The target is a bacterial DUF302 domain-containing protein, and the sequence used here may represent a single domain of it. Its binding site spans several β-strands and the helices and loops around them, mixing aromatic and aliphatic side chains with a few charged ones.

Target sequence: MFHYTIETDKSVVDAINLLQEELTSEGFGILWEFDIQDKLQEKGLAFEQEYYILEVCNPQEAQKVLEHNQLTGYFLPCKIAVYSDKDSRLTKIGLPKPTSLIDLAADEKLTEIAEDIEKRLINCIDNIK

The binder is a helical miniprotein of 63 residues that meets the site mainly through its second and third helices.

Starting design: SMKSFEELLAEFRERIKDAKSMDEFLDAFAEFLLDYQEQPDLAVGVLQIVMPEFKERLKRLNS

Predicted structure:
Amino acid sequence: MFHYTIETDKSVVDAINLLQEELTSEGFGILWEFDIQDKLQEKGLAFEQEYYILEVCNPQEAQKVLEHNQLTGYFLPCKIAVYSDKDSRLTKIGLPKPTSLIDLAADEKLTEIAEDIEKRLINCIDNIK
Amino acid sequence: SMKSFEELLAEFRERIKDAKSMDEFLDAFAEFLLDYQEQPDLAVGVLQIVMPEFKERLKRLNS
Repeated sequence: MFHYTIETDKSVVDAINLLQEELTSEGFGILWEFDIQDKLQEKGLAFEQEYYILEVCNPQEAQKVLEHNQLTGYFLPCKIAVYSDKDSRLTKIGLPKPTSLIDLAADEKLTEIAEDIEKRLINCIDNIK
Repeated sequence: SMKSFEELLAEFRERIKDAKSMDEFLDAFAEFLLDYQEQPDLAVGVLQIVMPEFKERLKRLNS
């Protein structure tokens, strides 16, 4: 499957706050938040879901990738979506899997780095349940 | 209608072909996500791929 996504009964804001704590424990930081609902409403478009895109980075993993090659753009900085599902109204947390994205690059050396980043991020996400 | 990742990727690249700022890029992505609400995880995958490419394009435009 191209992406990994979980559901939680926590609010979007609470899920983001807990996710930040989990990411910090693994050495990731949130570099940037993009509020999709706010952006669409500024344009006069109806969008009733809370929907955030988070950009996350682990500096030590970024250094390993930079030392290897320039194909790092496929999975760094990683994007995590946190949103209220329009059907279930539960909060979803998900990401495009680094291993699925790196398959597009066909570079086996990046595969090990992508596997490590993916495992760590999935562990952080799984702890929000 | 459900689209493949490759179809979504091509469509988003077309939407941003003339974008000249990160603000225009993010405007386009928000509308793209709205149009593909039934496939949000693939849309975020498209963002993951295209955003680094766009940032490099902006560096060349500004250099």

Helix 2 of the binder lies along the target's Ile36, Lys39, Leu40 and Lys43, while helix 3 crosses the strands and reaches the target's loop from Gly73 to Pro77. All structures and binding outcomes described here are computed predictions, and none comes from an experiment. Each step makes one mutation in the binder and compares the result with the current lead, the best design up to that point.

Step 1 is Leu26Glu, in helix 2, where the leucine rests against the target's Phe34. The mutation is predicted to be helpful, and the variant becomes the current lead. Glutamate keeps the Phe34 contact and also reaches the target's Trp32, lying against it and forming a hydrogen bond. Elsewhere, the binder's Asp41 loses a hydrogen bond to the target's Thr5. The gain probably arises because glutamate's methylene groups can still cover an aromatic surface while its carboxylate finds a polar partner.

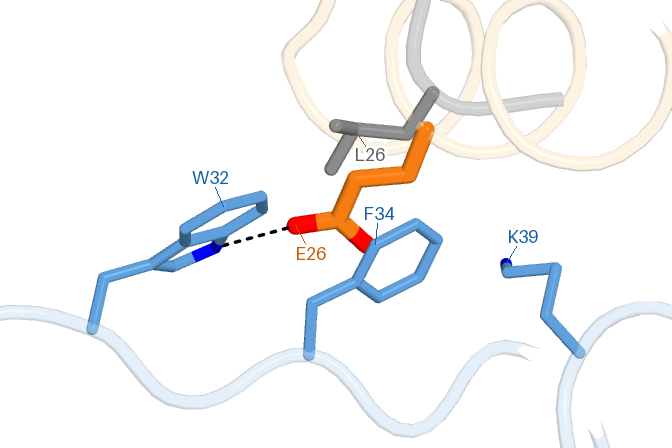
Leu26Glu beside the target's Trp32, Phe34 and Lys39, with the old side chain in gray, the new one in orange and target residues in blue. Here and below, any dashes link polar atoms that lie close in one sampled model; the text counts only contacts that most of the models share.

Step 2, Leu33Val, shortens a helix 2 side chain that touches the target's Ile36 and Tyr51. The modelled interface improves, so valine is carried forward along with Glu26. It retains both neighbours and adds the target's Phe47. The binder's Phe29 now meets the target's Ile53, its Gln37 meets Phe47, and its Pro40 makes a backbone hydrogen bond to Tyr51. These scattered gains suggest that the smaller residue lets the binder settle more closely into the site.

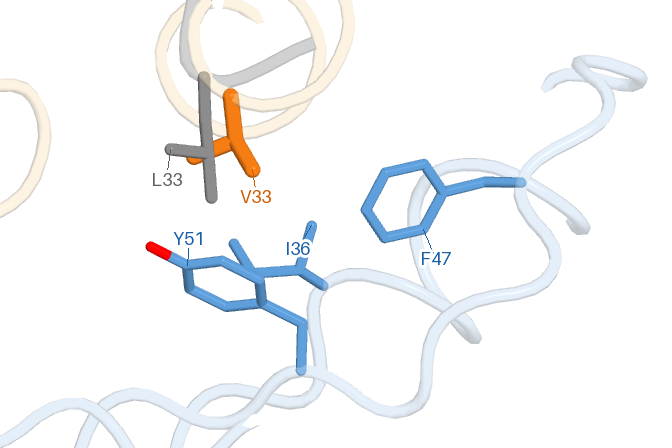
Leu33Val with the target's Ile36, Phe47 and Tyr51.

Step 3 moves to helix 3 with Ile49Leu. The isoleucine lies against the target's Tyr74 and Leu101. The exchange is predicted to be harmless but brings no advantage, and the current lead stands. Leucine keeps Leu101 and lets go of Tyr74, which suggests that this particular contact with the tyrosine contributes little.

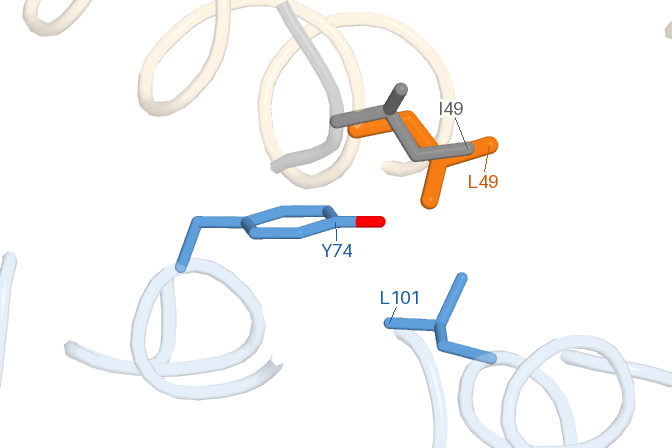
Ile49Leu near the target's Tyr74 and Leu101.

In step 4, Leu47Gln puts an amide in place of a helix 3 leucine that sits against the target's Ile53 and Lys79. The variant is far inferior by the score and is dropped. Glutamine hydrogen-bonds to Lys79 but no longer touches Ile53, and among other shifts the binder's Asp41 loses its hydrogen bond to the target's His3. The new polar bond seems a poor return for the nonpolar cover that leucine gives the target's strands.

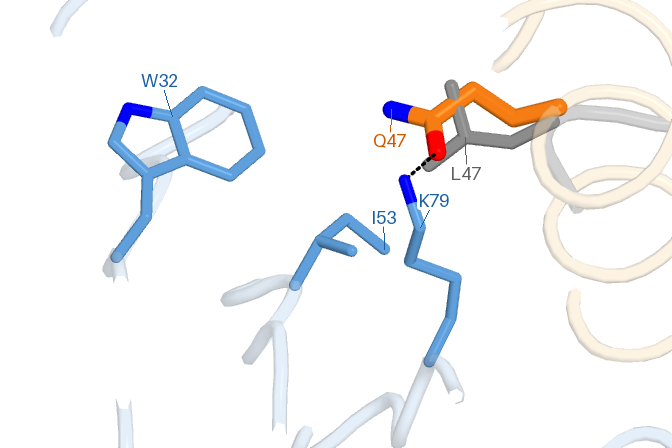
Leu47Gln among the target's Trp32, Ile53 and Lys79.

Step 5, Glu53Lys, reverses the charge of a helix 3 residue that has no lasting contact with the target. The two designs are about level by the score, so glutamate stays. The lysine does reach the target's Tyr74, but a flexible side chain at the rim of an interface may gain little from such a contact.

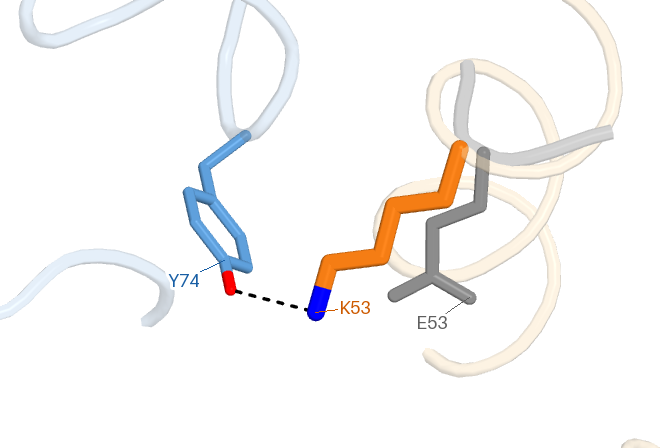
Glu53Lys next to the target's Tyr74.

Step 6 is Pro40Trp, at the start of helix 3. The proline touches the target's Tyr51 and Tyr83 and makes the backbone hydrogen bond to Tyr51. The modelled interface deteriorates sharply, and the mutation is discarded. Tryptophan leaves Tyr51, spreads over the target's His3, Ala81, Tyr83 and Gly94, and hydrogen-bonds to Tyr83. Meanwhile the binder's Phe29 and Ala30 shift from the target's Ile36 to its Phe34, and Phe29 also loses Ile53. The bulky ring appears to make its own contacts at the price of disturbing how helix 2 sits.

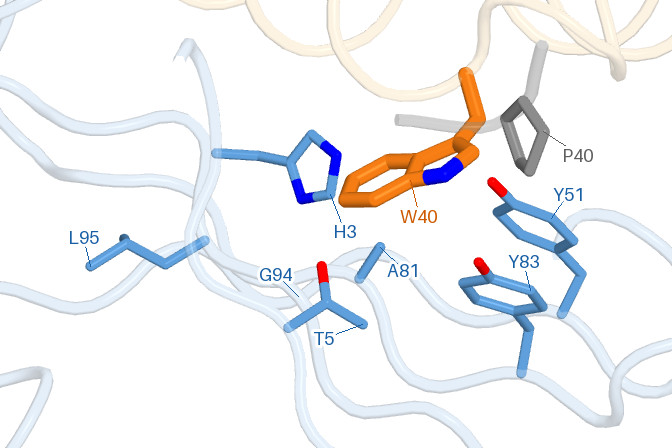
Pro40Trp with target residues including His3, Tyr51, Ala81, Tyr83 and Gly94.

Step 7 returns to helix 2 with Leu34Asp. This leucine nestles among the target's Leu40, Leu45 and Phe47. The mutation is predicted to be harmful and is not kept. Aspartate still touches Leu40 and Phe47 but misses Leu45. The binder's Val33 also parts from Phe47, and its Pro40 loses the hydrogen bond to the target's Tyr51. A short, charged side chain probably suits this hydrophobic patch poorly, since it must shed water without finding a polar partner.

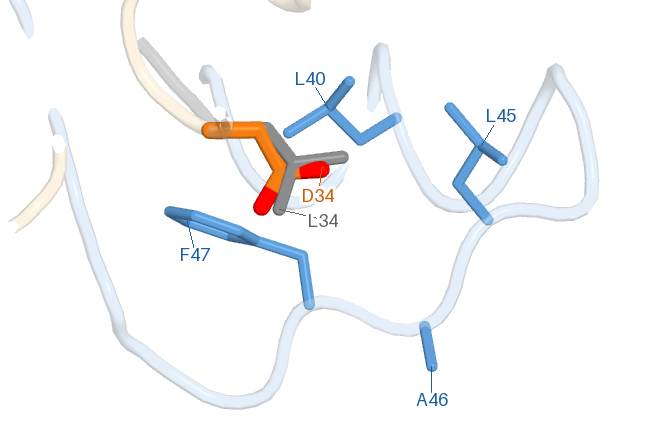
Leu34Asp facing the target's Leu40, Leu45, Ala46 and Phe47.

In step 8, Pro40Ala places a small residue where proline meets the target's Tyr51 and Tyr83. The result is inferior by the score, and proline remains. Alanine touches both tyrosines, yet the backbone hydrogen bond to Tyr51 disappears, as does a salt bridge from the binder's Glu38 to the target's Lys86. With a large and a small replacement both faring worse, proline's value may lie in its compact ring, which restrains the backbone where helix 3 begins.

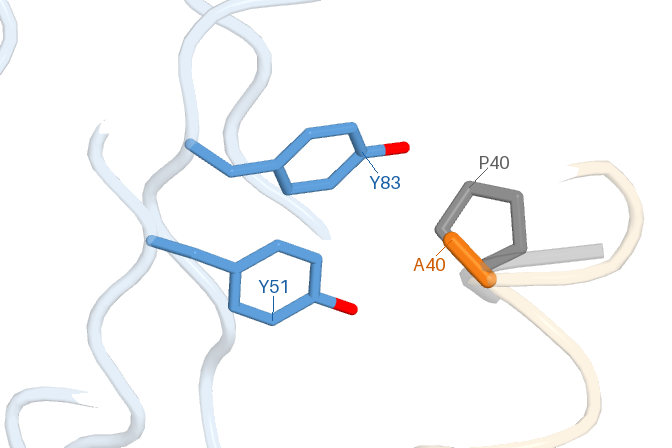
Pro40Ala beside the target's Tyr51 and Tyr83.

Step 9, Met51Leu, changes a helix 3 residue in contact with the target's Trp32 and Lys79. The modelled interface deteriorates, leaving the current lead unchanged. Leucine has the same partners, though nearby the binder's Pro52 moves from the target's Gly73 to Tyr74 and its Gln48 gains a hydrogen bond to the target's backbone at Phe75. The contacts do not clearly explain the result. Methionine's flexible, unbranched chain may simply fit better.

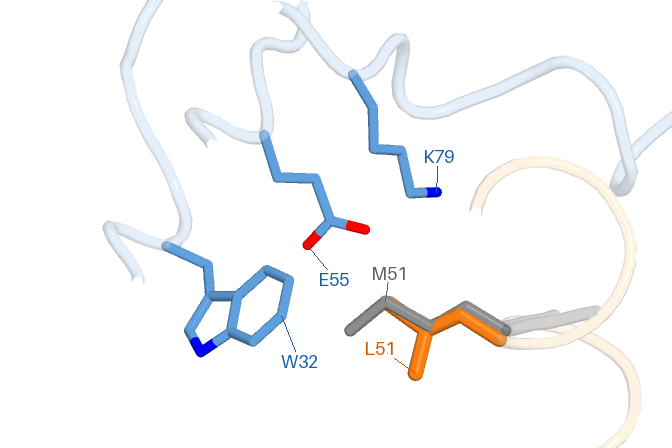
Met51Leu with the target's Trp32, Glu55 and Lys79.

Step 10 is Leu47Ser, which trades the leucine lying on the target's Ile53 and Lys79 for a small polar residue. It is predicted to be very harmful and is set aside. Serine only grazes Lys79 and falls short of Ile53, and several contacts along helix 2 rearrange. Serine and glutamine differ in size but both give up Ile53, so the likely requirement here is nonpolar bulk.

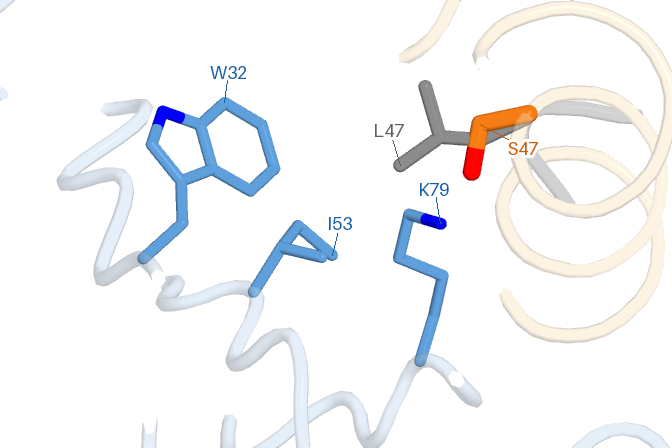
Leu47Ser near the target's Trp32, Ile53 and Lys79.

Step 11 makes Gln48Met in helix 3. The glutamine hydrogen-bonds to the target's backbone at Tyr74, Pro77 and Lys79, and is in contact with its Tyr74, Phe75, Cys78, Lys79, Pro96 and Leu101. By the score the variant is far inferior, and glutamine is retained. The mutant binder cannot be placed reliably on the target, so there are no new contacts to describe. Methionine is similar in length but lacks the amide, which suggests that those hydrogen bonds help fix the binder's position.

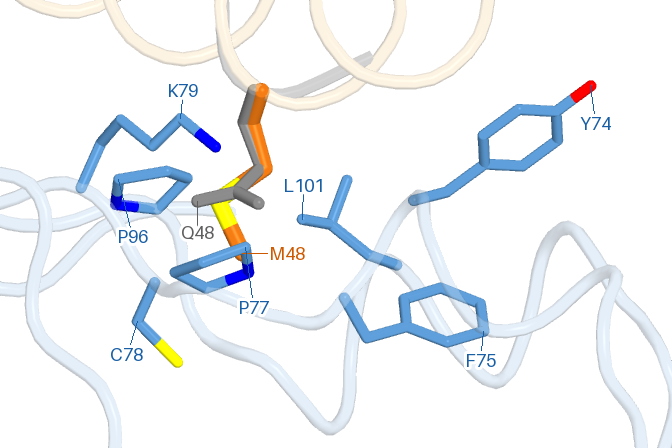
Gln48Met with the target's Tyr74, Phe75, Pro77, Cys78, Lys79, Pro96 and Leu101.

Step 12 makes Asp41Met, early in helix 3. The aspartate hydrogen-bonds to the target's His3, Thr5 and Tyr83 and lies against the first two. The variant is superior by the score and becomes the current lead, with Met41 joining Glu26 and Val33. Methionine stays in touch with His3 and extends along the target's Gly94, Leu95 and Pro96. The binder's Phe29 and Leu42 gain the target's Phe34 and Phe2 respectively, while its Val33 loses Phe47 and its Pro40 loses Tyr51, hydrogen bond included. Covering this stretch of strand apparently outweighs aspartate's hydrogen bonds, perhaps because a charge no longer has to be drawn out of water.

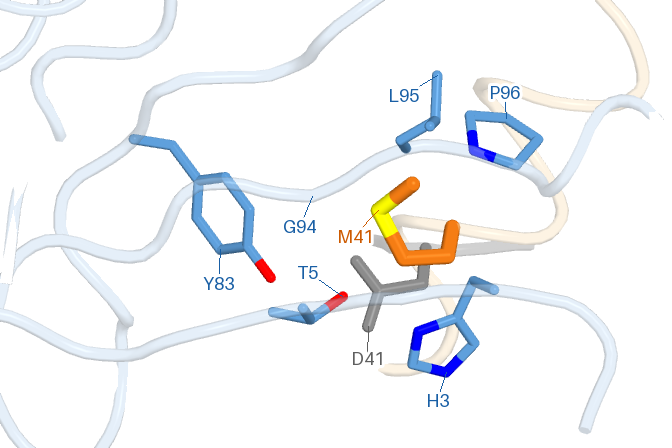
Asp41Met with the target's His3, Thr5, Tyr83, Gly94, Leu95 and Pro96.

In step 13, Met41Ile replaces the methionine that now spans the target's His3, Gly94, Leu95 and Pro96. This mutation is predicted to be harmful, so methionine stays. Isoleucine touches the same residues, and the contacts alone offer no explanation. Hydrophobicity does not seem to be enough: a long, pliable chain may follow the strand surface more closely than a short, β-branched one.

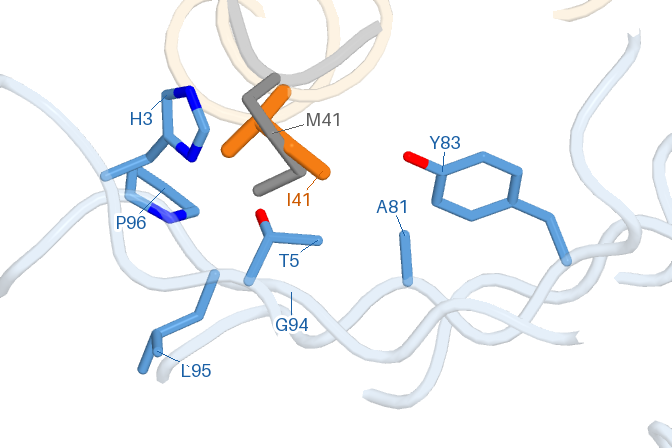
Met41Ile among target residues including His3, Gly94, Leu95 and Pro96.

Step 14 is Val44Lys, at a helix 3 position that rests on the target's Lys79 and Pro96. The modelled interface deteriorates severely, and the mutation is rejected. No dependable arrangement of the complex emerges, so any reason must be inferred from the valine's surroundings. A lysine would probably crowd that space and bring its positive charge close to that of Lys79.

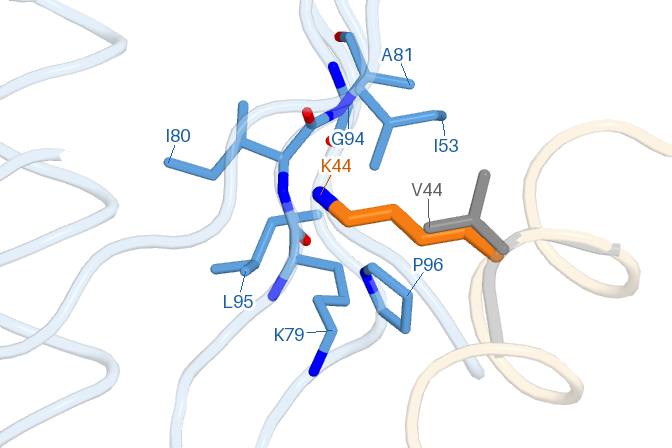
Val44Lys laid onto the earlier design's pose, with target residues including Ile53, Lys79, Ala81 and Pro96.

Step 15, Leu42Phe, enlarges a helix 3 residue that touches the target's Phe2. The change is predicted to be harmless, with no real gain, and leucine is kept. Phenylalanine meets the same partner, while the binder's Asp27 loses a salt bridge to the target's Lys43. Either hydrophobic side chain seems adequate, and pairing two aromatic rings adds no evident benefit.

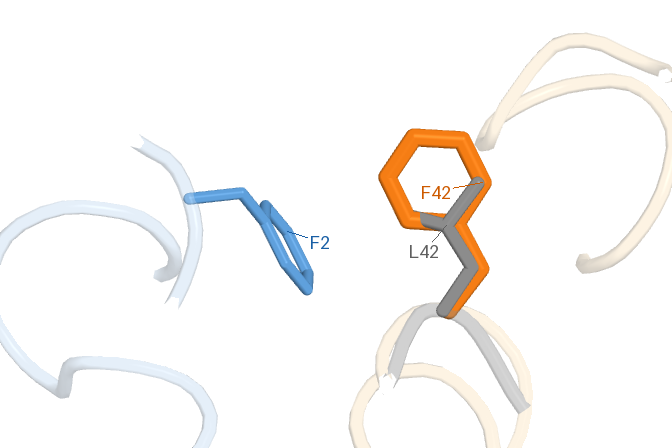
Leu42Phe next to the target's Phe2.

Step 16 repeats Leu47Gln, now in the design carrying Met41, where the leucine still contacts the target's Ile53 and Lys79. The variant is inferior by the score, though less drastically than in step 4, and is not adopted. Glutamine again hydrogen-bonds to Lys79 and gives up Ile53. The binder's Leu34 also loses the target's Leu45, and its Gln48 loses both the contact with Tyr74 and the hydrogen bond to the Pro77 backbone. The preference for a nonpolar residue thus appears to hold in both backgrounds.

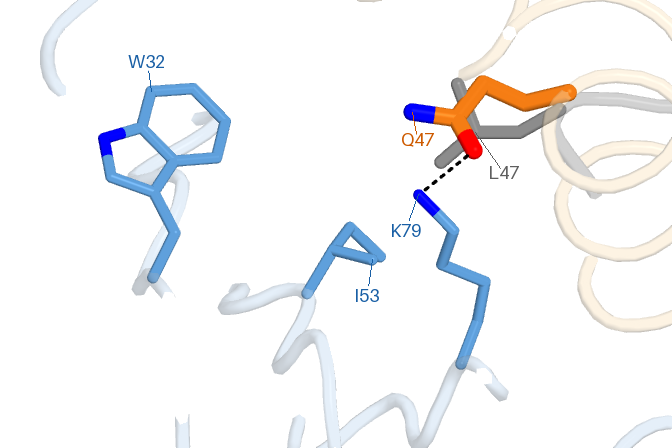
Leu47Gln shown with the target's Trp32, Ile53 and Lys79.

The best design overall is the one from step 12, Leu26Glu/Leu33Val/Asp41Met. It is far superior to the starting design by the score, and its interface is predicted with confidence.

Final design: SMKSFEELLAEFRERIKDAKSMDEFEDAFAEFVLDYQEQPMLAVGVLQIVMPEFKERLKRLNS

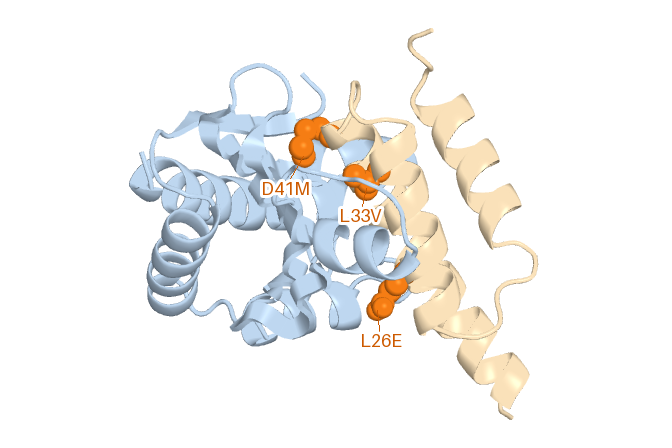
The whole final complex, with the target in pale blue, the binder in pale orange and the side chains that differ from the start as orange spheres.

Against this target, the predictions favor a largely hydrophobic face with a few well-placed polar groups. On binder helix 2, that means glutamate at position 26 to pair with the target's Trp32, a compact valine at 33 by its Ile36 and Tyr51, and leucine at 34 in its Leu40, Leu45 and Phe47 patch. The binder's Asp23, Asp27 and Glu31 also form salt bridges with the target's Lys39 or Lys43, though no step tests them.

On binder helix 3, the predictions favor proline at 40, methionine at 41 along the target's Gly94 to Pro96, a small nonpolar residue such as valine at 44, leucine at 47 over the target's Ile53, glutamine at 48 to bond with the target's backbone, and methionine at 51 beside its Trp32. Binder positions 42, 49 and 53 tolerate the substitutions tried. The changes to avoid are aspartate at 34, lysine at 44, polar residues at 47, loss of the amide at 48, replacement of Pro40, especially by a bulky residue, and branched substitutes for the methionines at 41 and 51.